Scientist: The target is an integral membrane protein from Pseudomonadota, and the stretch used here may be only one domain of it.
Target sequence: MFGMRKQPPIRTLVGEGTVIEGEIRFSEGLRIDGRVMGNVLALGDERNLLVIGEKASIAGRVKAGHVIVNGEVRGPLESDELLELQPKARIEGNVRYERLEMHQGAQVNGELRPLASEDKPALRLAANAVLSAVGHNTRAIPDRESQESP
Starting nanobody, numbered sequentially from its first residue: QVQLVESGGGLVQAGDSLRVSCAGSGFTFSSSDMGWFRQAPGKEREFVASILNTGILIYADSVRGRFTISRDNAESMMYLQMNSLKPEDTAVYYCAAREGSYKIDVAASEYDYWGQGTQVTVSS

Co-folded model of the target and the binder:
């Protein structure tokens, strides 16, 4: 039978108004609503979740399994399970992903590159470009997708 | 009565390693967030590293890759392994503790209990 959770719970928070100058290494679920000037890195091989809130800002490297972005990331971002870019996501830096869901309004200034796929060449976005609507190289969230986007 | 006692400080040469320890008593160690801070003469106390009761690790950029924080809840001990020491690492190193929290913070004001400090001196 199943018995494994699909997502780990969020048990830890960098609160709005908190500033962390340094590197955070986390497990399970972490939500960031404040500012981190440094790296945010998931520990180990277990499933993990990083949620970057609308008012959050990370200036440094981000590496985690499941990453949901609705705030700002300045630096390289690597997501080895699922990257979700919500409408207010702002990424300045190169992005490596396994699966990508990009909502209308999300902005990426940098390269988008699949981690290990040879059949998905790097996608580069210009500053201020907004990916939207069905039919683009990067698709909107599929209606019953749950599966990865090409 | 909460007590935090640091040990293991000393004089070393640049490039050397040193391990400092913190013994905690008078509180539930395993449910506490633990941290290391340092203060050089004439400077403000600054964050070095912390290890939350959940196992989350936070390192200041100035020590990332060189220092490793760890804890042994069974022995109520926290450690800081300091490698590749530089003269800039010269300071009094303080052990700090707070009741475990769901909120991450690195400010000294978030910590309620402090040790007396151990001196680390790194000569060039």
């Amino acid at each position: 039978m199943f018995g494994m959770r699909k997502q780990p719970p969020i048990r830890t928070l960098v609160g709005e108004g908190t500033v962390i100058e340094g590197e955070i290494r986390f497990s399970e679920g972490l939500r960031i609503d404040g500012r981190v000037m440094g790296n945010v890195l998931a520990l180990g091989d277990e499933r993990n979740l990083l949620v970057i809130g609308e008012k959050a800002s990370i200036a440094g490297r981000v590496k985690a399994g499941h990453v949901i972005v609705n705030g700002e990331v300045r630096g390289p971002l690597e997501s080895d399970e699922l990257l979700e870019l919500q409408p207010k996501a702002r990424i300045e830096g190169n992005v490596r992903y396994e699966r990508l869901e990009m909502h209308q309004g999300a902005q990426v200034n940098g390269e988008l590159r699949p981690l290990a796929s040879e059949d998905k060449p790097a996608l580069r976005l210009a500053a201020n470009a907004v990916l939207s609507a069905v039919g683009h190289n990067t698709r909107a969230i599929p209606d019953r997708e749950s599966q990865e986007s090409p | 009565q909460v007590q935090l006692v640091e040990s293991g400080g000393g004089l070393v040469q640049a490039g050397d390693s040193l391990r400092v320890s913190c013994a905690g008593s008078g509180f539930t160690f395993s449910s506490s967030d633990m941290g290391w801070f340092r203060q050089a003469p004439g400077k403000e106390r600054e964050f070095v590293a912390s290890i939350l009761n959940t196992g989350i690790l936070i390192y200041a950029d100035s020590v990332r890759g060189r220092f490793t924080i760890s804890r042994d809840n069974a022995e109520s001990m926290m450690y800081l392994q300091m490698n590749s020491l530089k003269p800039e690492d010269t300071a009094v190193y303080y052990c700090a503790a707070r009741e475990g929290s769901y909120k991450i913070d690195v400010a000294a004001s978030e910590y309620d209990y402090w040790g007396q400090g151990t001196q680390v001196t790194v000569s060039s």
The structures and the effects on binding are all estimates from a prediction model, presumably reasonable ones, and none has been measured. What does the mutant Ile56Val/Lys103Arg do, with one mutation in CDR2 and one in CDR3?

Colleague: It is expected to reduce affinity strongly, so the starting design remains the incumbent. There, the binder's Ile56 packs against target Thr12 and Phe26, and Lys103 lies against target Leu13. With both changed, the model no longer settles on a way of docking. Both swaps are conservative: valine is slightly smaller than isoleucine, and arginine keeps lysine's positive charge. The contacts don't explain so large a loss.

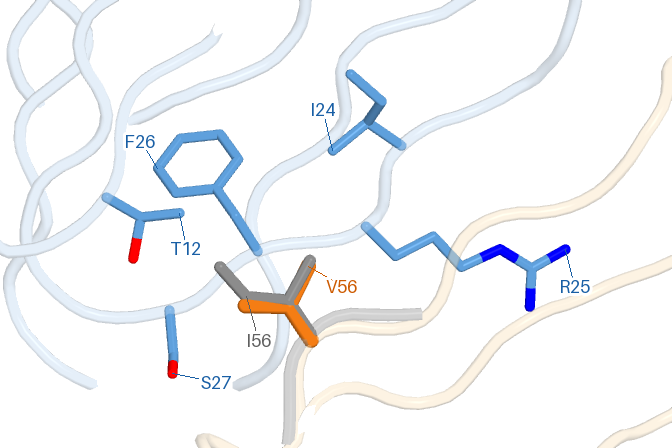
Close-up of Ile56Val laid onto the earlier design's pose, with the old side chain gray, the new one orange, and target residues Thr12, Ile24, Arg25, Phe26 and Ser27 blue. These views use one predicted model apiece and draw its polar contacts as dashes; the discussion ignores those that don't recur across predictions.

Scientist: What about Tyr59Phe/Asp105Leu, again pairing CDR2 with CDR3?

Colleague: This mutant is predicted to destabilize the complex badly, and the incumbent stays. Tyr59 makes a backbone H-bond with target Glu23 and packs its ring on target Arg25. Asp105 only grazes target Thr18 and Ile20. In the mutant, no reliable docked arrangement survives. Phenylalanine keeps the ring and loses only the hydroxyl, whereas Asp105Leu trades a negative charge for a greasy side chain. That second change may be the more disruptive, but the pair doesn't separate them.

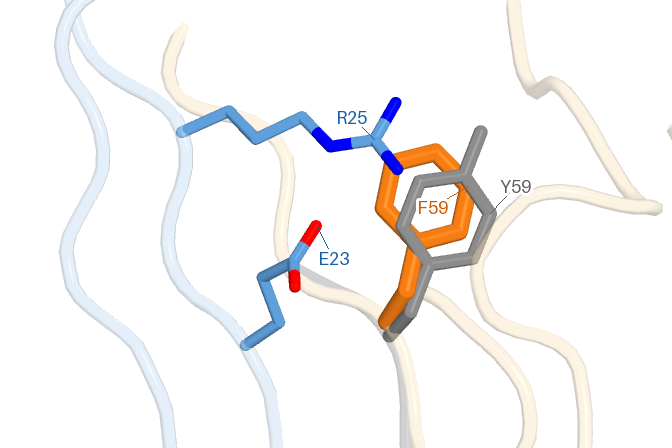
Close-up of Tyr59Phe beside target residues Glu23 and Arg25.

Scientist: And Ile56Ser/Asp and its CDR3 partner, that is, Ile56Ser/Lys103Asp?

Colleague: Affinity is expected to fall sharply, and the incumbent is unchanged. The starting contacts are Ile56 on target Thr12 and Phe26, and Lys103 on target Leu13; the mutant has no dependable pose in which to keep them. Serine is small and polar, so it probably makes a poor replacement for isoleucine against Phe26. Lys103Asp also reverses a charge, and the two effects can't be told apart.

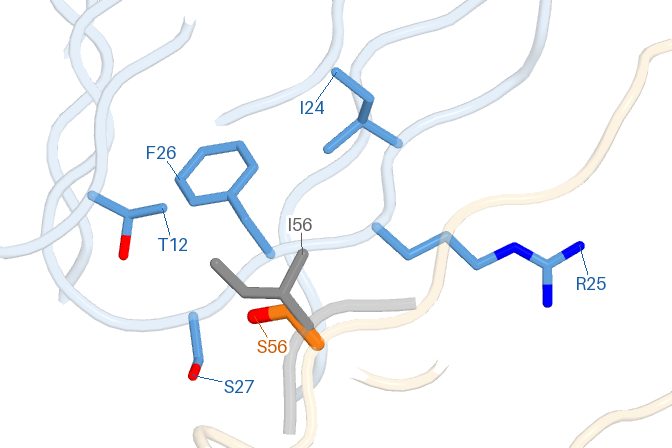
Close-up of Ile56Ser laid onto the earlier design's pose, with target residues Thr12, Ile24, Arg25, Phe26 and Ser27.

Scientist: Next is Leu57Ala/Tyr59Asn, both in CDR2.

Colleague: That mutant is predicted to stabilize the complex, and it becomes the incumbent. Position 57 keeps its backbone H-bond with target Arg25, and position 59 keeps its own with target Glu23. What disappears is the packing of Tyr59 on Arg25. Losing a contact doesn't explain a gain, but the backbone pairing evidently doesn't depend on the original side chains.

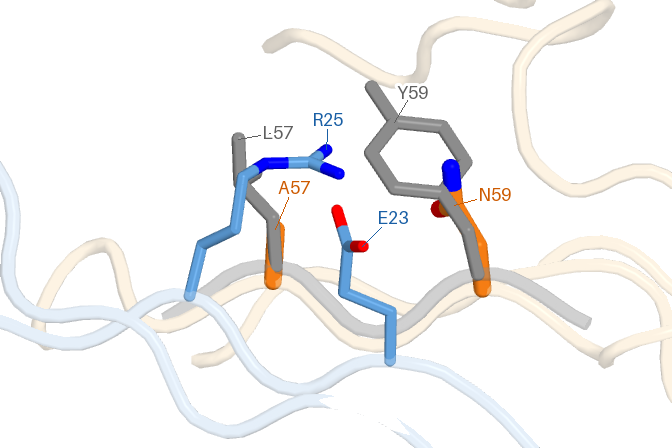
Close-up of Leu57Ala and Tyr59Asn beside target residues Glu23 and Arg25.

Scientist: Starting from that incumbent, what does Thr54Leu/Ile56Leu do in CDR2?

Colleague: It is predicted to destabilize the complex severely, so the Ala57/Asn59 design stays. Thr54 has only marginal contact with target Thr12 and Ser27, while Ile56 packs on target Thr12 and Phe26. The model finds no trustworthy pose for the mutant. Leucine is as greasy as isoleucine but branches differently, so shape may matter at 56; Thr54Leu, which replaces a polar side chain, could equally be responsible.

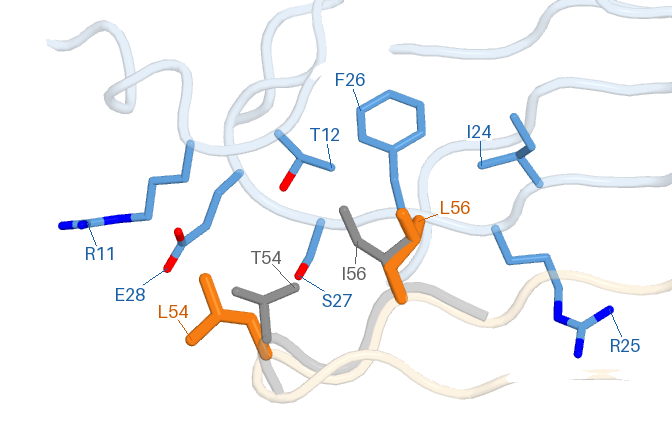
Close-up of Thr54Leu and Ile56Leu laid onto the earlier design's pose, with target residues including Thr12, Phe26 and Ser27.

Scientist: Then Leu52Phe/Ile104Ser, one in CDR2 and one in CDR3?

Colleague: A large loss of affinity is expected, and the incumbent holds. Leu52 lightly touches target Thr12. Ile104 does much more: it packs on target Thr12, Val14 and Ile24 and makes a backbone H-bond with target Leu13. None of this is retained in a confident model of the mutant. Serine offers little greasy surface to those neighbors, which is a plausible reason, though the bulkier Phe52 may contribute.

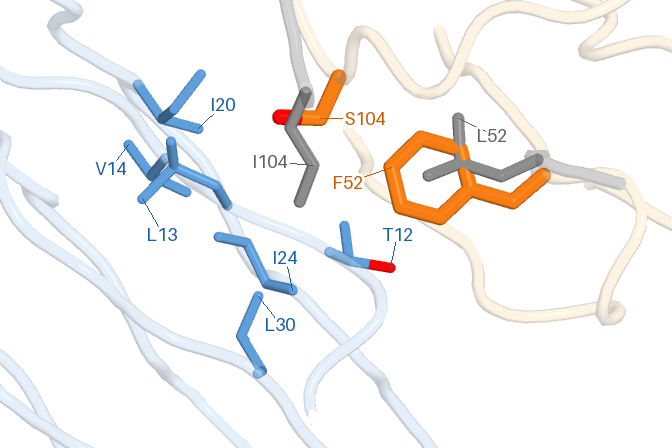
Close-up of Leu52Phe and Ile104Ser laid onto the earlier design's pose, with target residues Thr12, Leu13, Val14, Ile20, Ile24 and Leu30.

Scientist: Ile56Val/Lys103Arg comes up again, this time on the Ala57/Asn59 background. What happens?

Colleague: Here the same pair is expected to enhance affinity, and this mutant is the new incumbent. Val56 still packs on target Thr12 and Phe26, and Arg103 still packs on target Leu13. The listed contacts therefore explain neither the gain nor the reversal from the first attempt. What differs is the background, with Ala57 and Asn59 in place of Leu57 and Tyr59, so the effect of a mutation here depends on its neighbors.

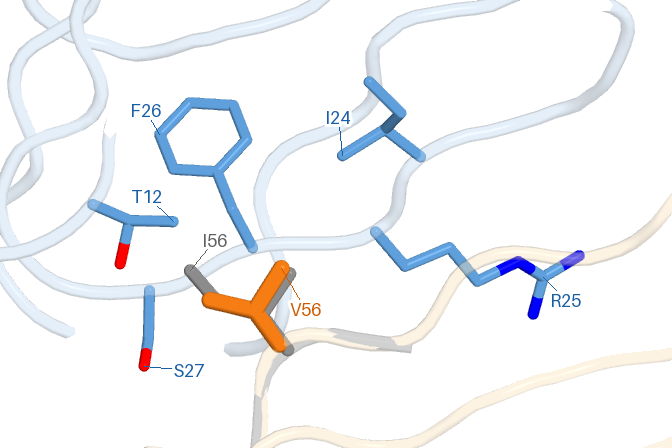
Close-up of Ile56Val beside target residues Thr12, Ile24, Arg25, Phe26 and Ser27.

Scientist: What if the two CDR2 positions change once more, as Ala57Tyr/Asn59Leu?

Colleague: The complex is predicted to be more stable, and this mutant takes over as the incumbent. Both backbone H-bonds persist, from position 57 to target Arg25 and from position 59 to target Glu23. The new feature is the Tyr57 side chain, which packs on target Arg25 and Leu43, where alanine had no such contact. A large aromatic ring can cover both, which probably helps. Leu59 adds no listed side-chain contact, so its share is unclear.

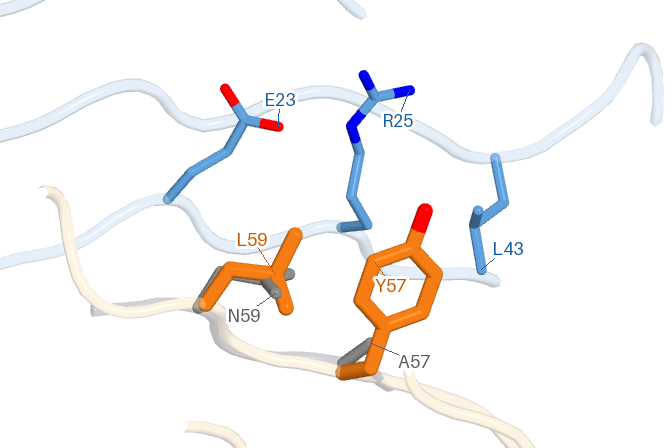
Close-up of Ala57Tyr and Asn59Leu beside target residues Glu23, Arg25 and Leu43.

Scientist: Now Val56Leu/Arg103Ile, in CDR2 and CDR3?

Colleague: This one is expected to reduce affinity greatly, and the incumbent remains. Val56 packs on target Phe26 and Arg103 on target Leu13, but the mutant yields no pose worth trusting. Both new side chains are greasy, so hydrophobicity alone evidently isn't enough. Arg103Ile removes a positive charge and a long side chain, while Val56Leu adds bulk; either could be at fault.

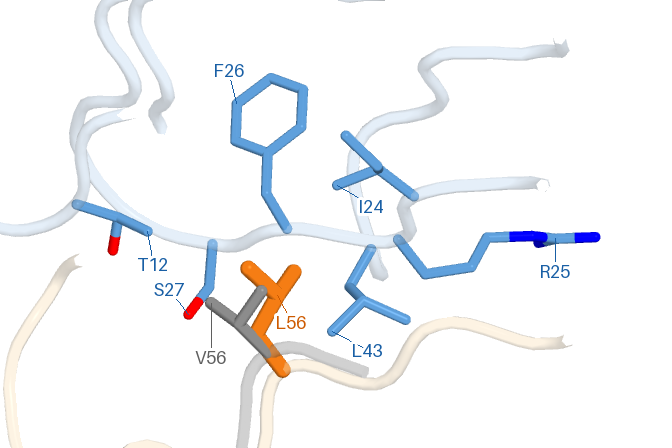
Close-up of Val56Leu laid onto the earlier design's pose, with target residues Thr12, Ile24, Arg25, Phe26, Ser27 and Leu43.

Scientist: And Tyr57Thr/Leu59Tyr, which moves the tyrosine along CDR2?

Colleague: It is predicted to leave affinity about where it was, so the incumbent is kept. Thr57 loses the packing on target Arg25 and Leu43, while Tyr59 gains packing on Arg25. Both backbone H-bonds survive. Elsewhere, Thr54 gains an H-bond to target Thr12, and Val56 packs on Thr12 as well. These gains plausibly offset the loss at 57.

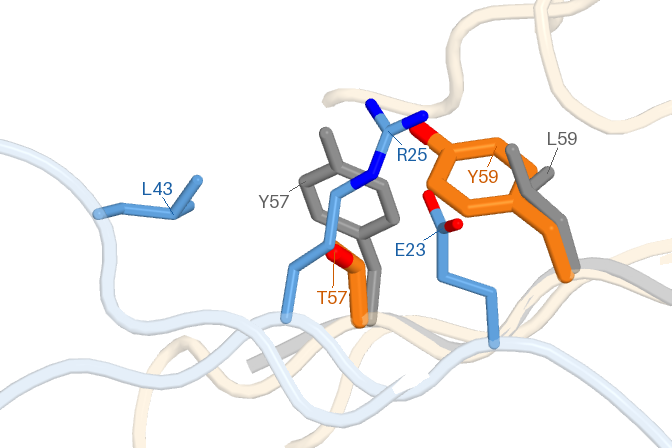
Close-up of Tyr57Thr and Leu59Tyr beside target residues Glu23, Arg25 and Leu43.

Scientist: What does Leu59Pro/Asp105Asn do?

Colleague: The complex is predicted to be strongly destabilized, with no change of incumbent. Leu59 contributes a backbone H-bond with target Glu23, and Asp105 sits at the fringe near target Thr18 and Ile20. The model can't place the mutant with confidence. Proline's ring restricts the backbone, a likely problem where the backbone itself makes the contact. Asp105Asn also removes a negative charge, so the blame remains shared.

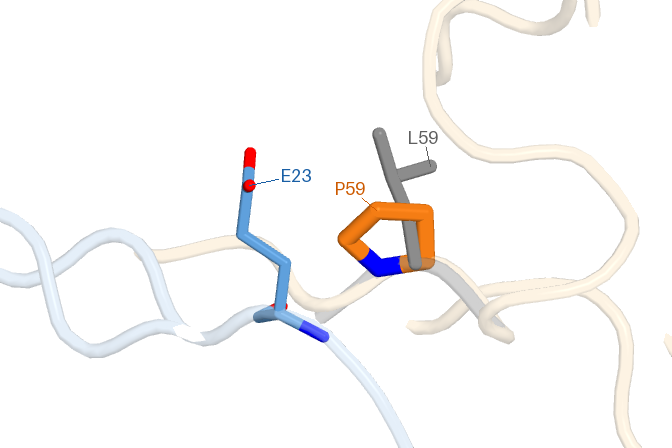
Close-up of Leu59Pro laid onto the earlier design's pose, with target residue Glu23.

Scientist: Val56Ser/Tyr57Leu changes two neighbors in CDR2. How does it fare?

Colleague: It is expected to cost a great deal of affinity, and the incumbent stays. The binder shifts on the target. Val56 had packed on target Phe26, but Ser56 only brushes target Leu100. Leu57 has no lasting target contact, where Tyr57 had its backbone H-bond with Arg25 and packing on Arg25 and Leu43. Ile58 also leaves target Ile24, and Arg103 leaves target Leu13. Small, polar Ser56 probably anchors poorly against Phe26, but Tyr57Leu may matter just as much.

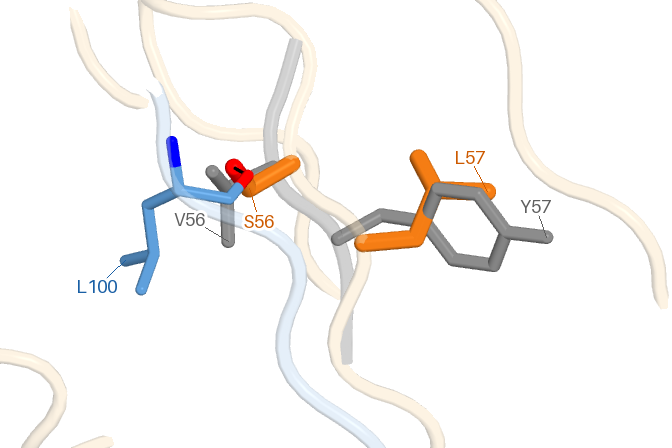
Close-up of Val56Ser and Tyr57Leu, with the old binder laid onto the new pose and target residue Leu100 drawn.

Scientist: Next, Leu59Gln/Tyr102Leu, in CDR2 and CDR3?

Colleague: Affinity is expected to drop, though less drastically, and the incumbent is retained. Gln59 keeps the backbone H-bond with target Glu23. Leu102 keeps the one with target Leu13, but its side chain packs on target Arg11 instead of Leu13. Losing the aromatic ring's packing on Leu13 is a reasonable explanation, although Leu59Gln isn't excluded.

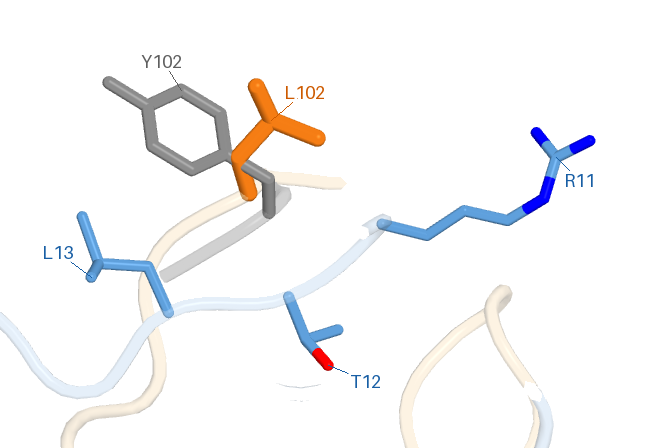
Close-up of Tyr102Leu beside target residues Arg11, Thr12 and Leu13.

Scientist: And Val56Trp/Ile104Arg?

Colleague: This mutant is predicted to destabilize the complex severely, so the incumbent holds. Val56 packs on target Phe26; Ile104 packs on target Thr12, Val14, Ile20 and Ile24 and makes a backbone H-bond with Leu13. The mutant leaves no credible pose. A charged arginine is probably unwelcome among those mostly greasy residues, though the much larger Trp56 could also interfere.

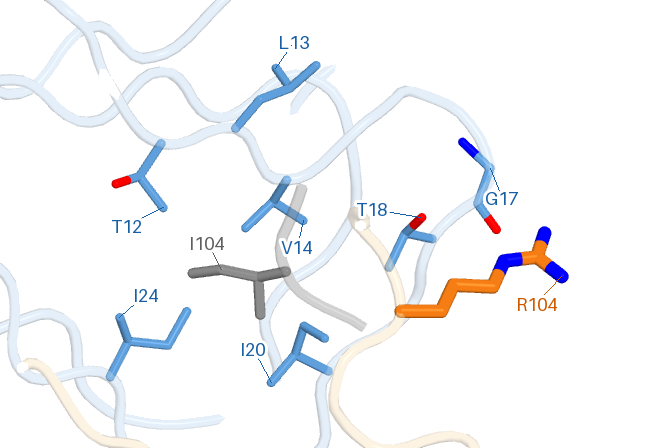
Close-up of Ile104Arg laid onto the earlier design's pose, with target residues including Thr12, Leu13, Val14, Ile20 and Ile24.

Scientist: What about Tyr57Gly/Ile58Thr in CDR2?

Colleague: A severe loss of affinity is expected, and the incumbent is unchanged. Tyr57 has its backbone H-bond with target Arg25 and packs on Arg25 and Leu43, while Ile58 packs on target Ile24. No convincing docked structure emerges for the mutant. Glycine has no side chain to pack and threonine is less greasy than isoleucine, so weakened packing is the likely reason, without a way to divide it between them.

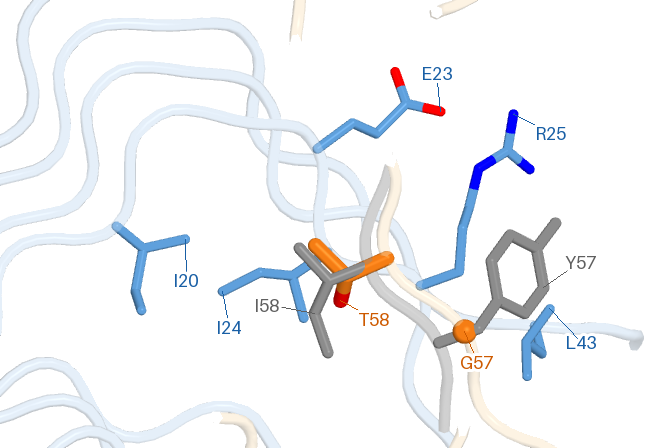
Close-up of Tyr57Gly and Ile58Thr laid onto the earlier design's pose, with target residues Ile20, Glu23, Ile24, Arg25 and Leu43.

Scientist: Which design stands at the end?

Colleague: The one carrying Val56, Tyr57, Leu59 and Arg103, predicted to bind far better than the start.
Final design: QVQLVESGGGLVQAGDSLRVSCAGSGFTFSSSDMGWFRQAPGKEREFVASILNTGVYILADSVRGRFTISRDNAESMMYLQMNSLKPEDTAVYYCAAREGSYRIDVAASEYDYWGQGTQVTVSS

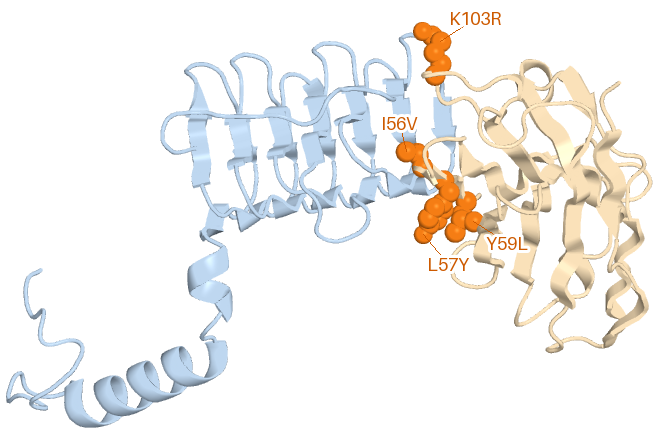
The whole final complex, with the target pale blue, the binder pale orange, and the side chains that differ from the start shown as orange spheres.

Scientist: So what does this target want from a binder?

Colleague: The predictions favor a greasy core framed by backbone pairing. In CDR3, Ile104 sits among target Thr12, Val14, Ile20 and Ile24; keep it hydrophobic, since both mutants with a polar or charged residue there fail. Tyr102 is best kept aromatic against Leu13, and Val106 packs on Ile20 but is never varied. At 103, lysine and arginine can both pack on Leu13, while the mutants with aspartate or isoleucine fail.

In CDR2, position 56 favors valine or isoleucine facing Phe26. Serine, leucine and tryptophan all appear in failed mutants, always with a second mutation. Tyr57 usefully covers Arg25 and Leu43, though threonine can be offset by Tyr59. Ile58 packs on Ile24 and is best left greasy. Position 59 tolerates several side chains as long as its backbone reaches Glu23, so proline is a risk.

Scientist: And outside those positions?

Colleague: Keep framework Arg64, which packs on target Glu23 with a complementary charge, although it is never tested. Leave Asp105 alone too: its contacts are slight, but both mutants that change it fail, each alongside a change at 59. Above all, retest mutations when the background changes, because Ile56Val/Lys103Arg is predicted to hurt in one setting and help in another.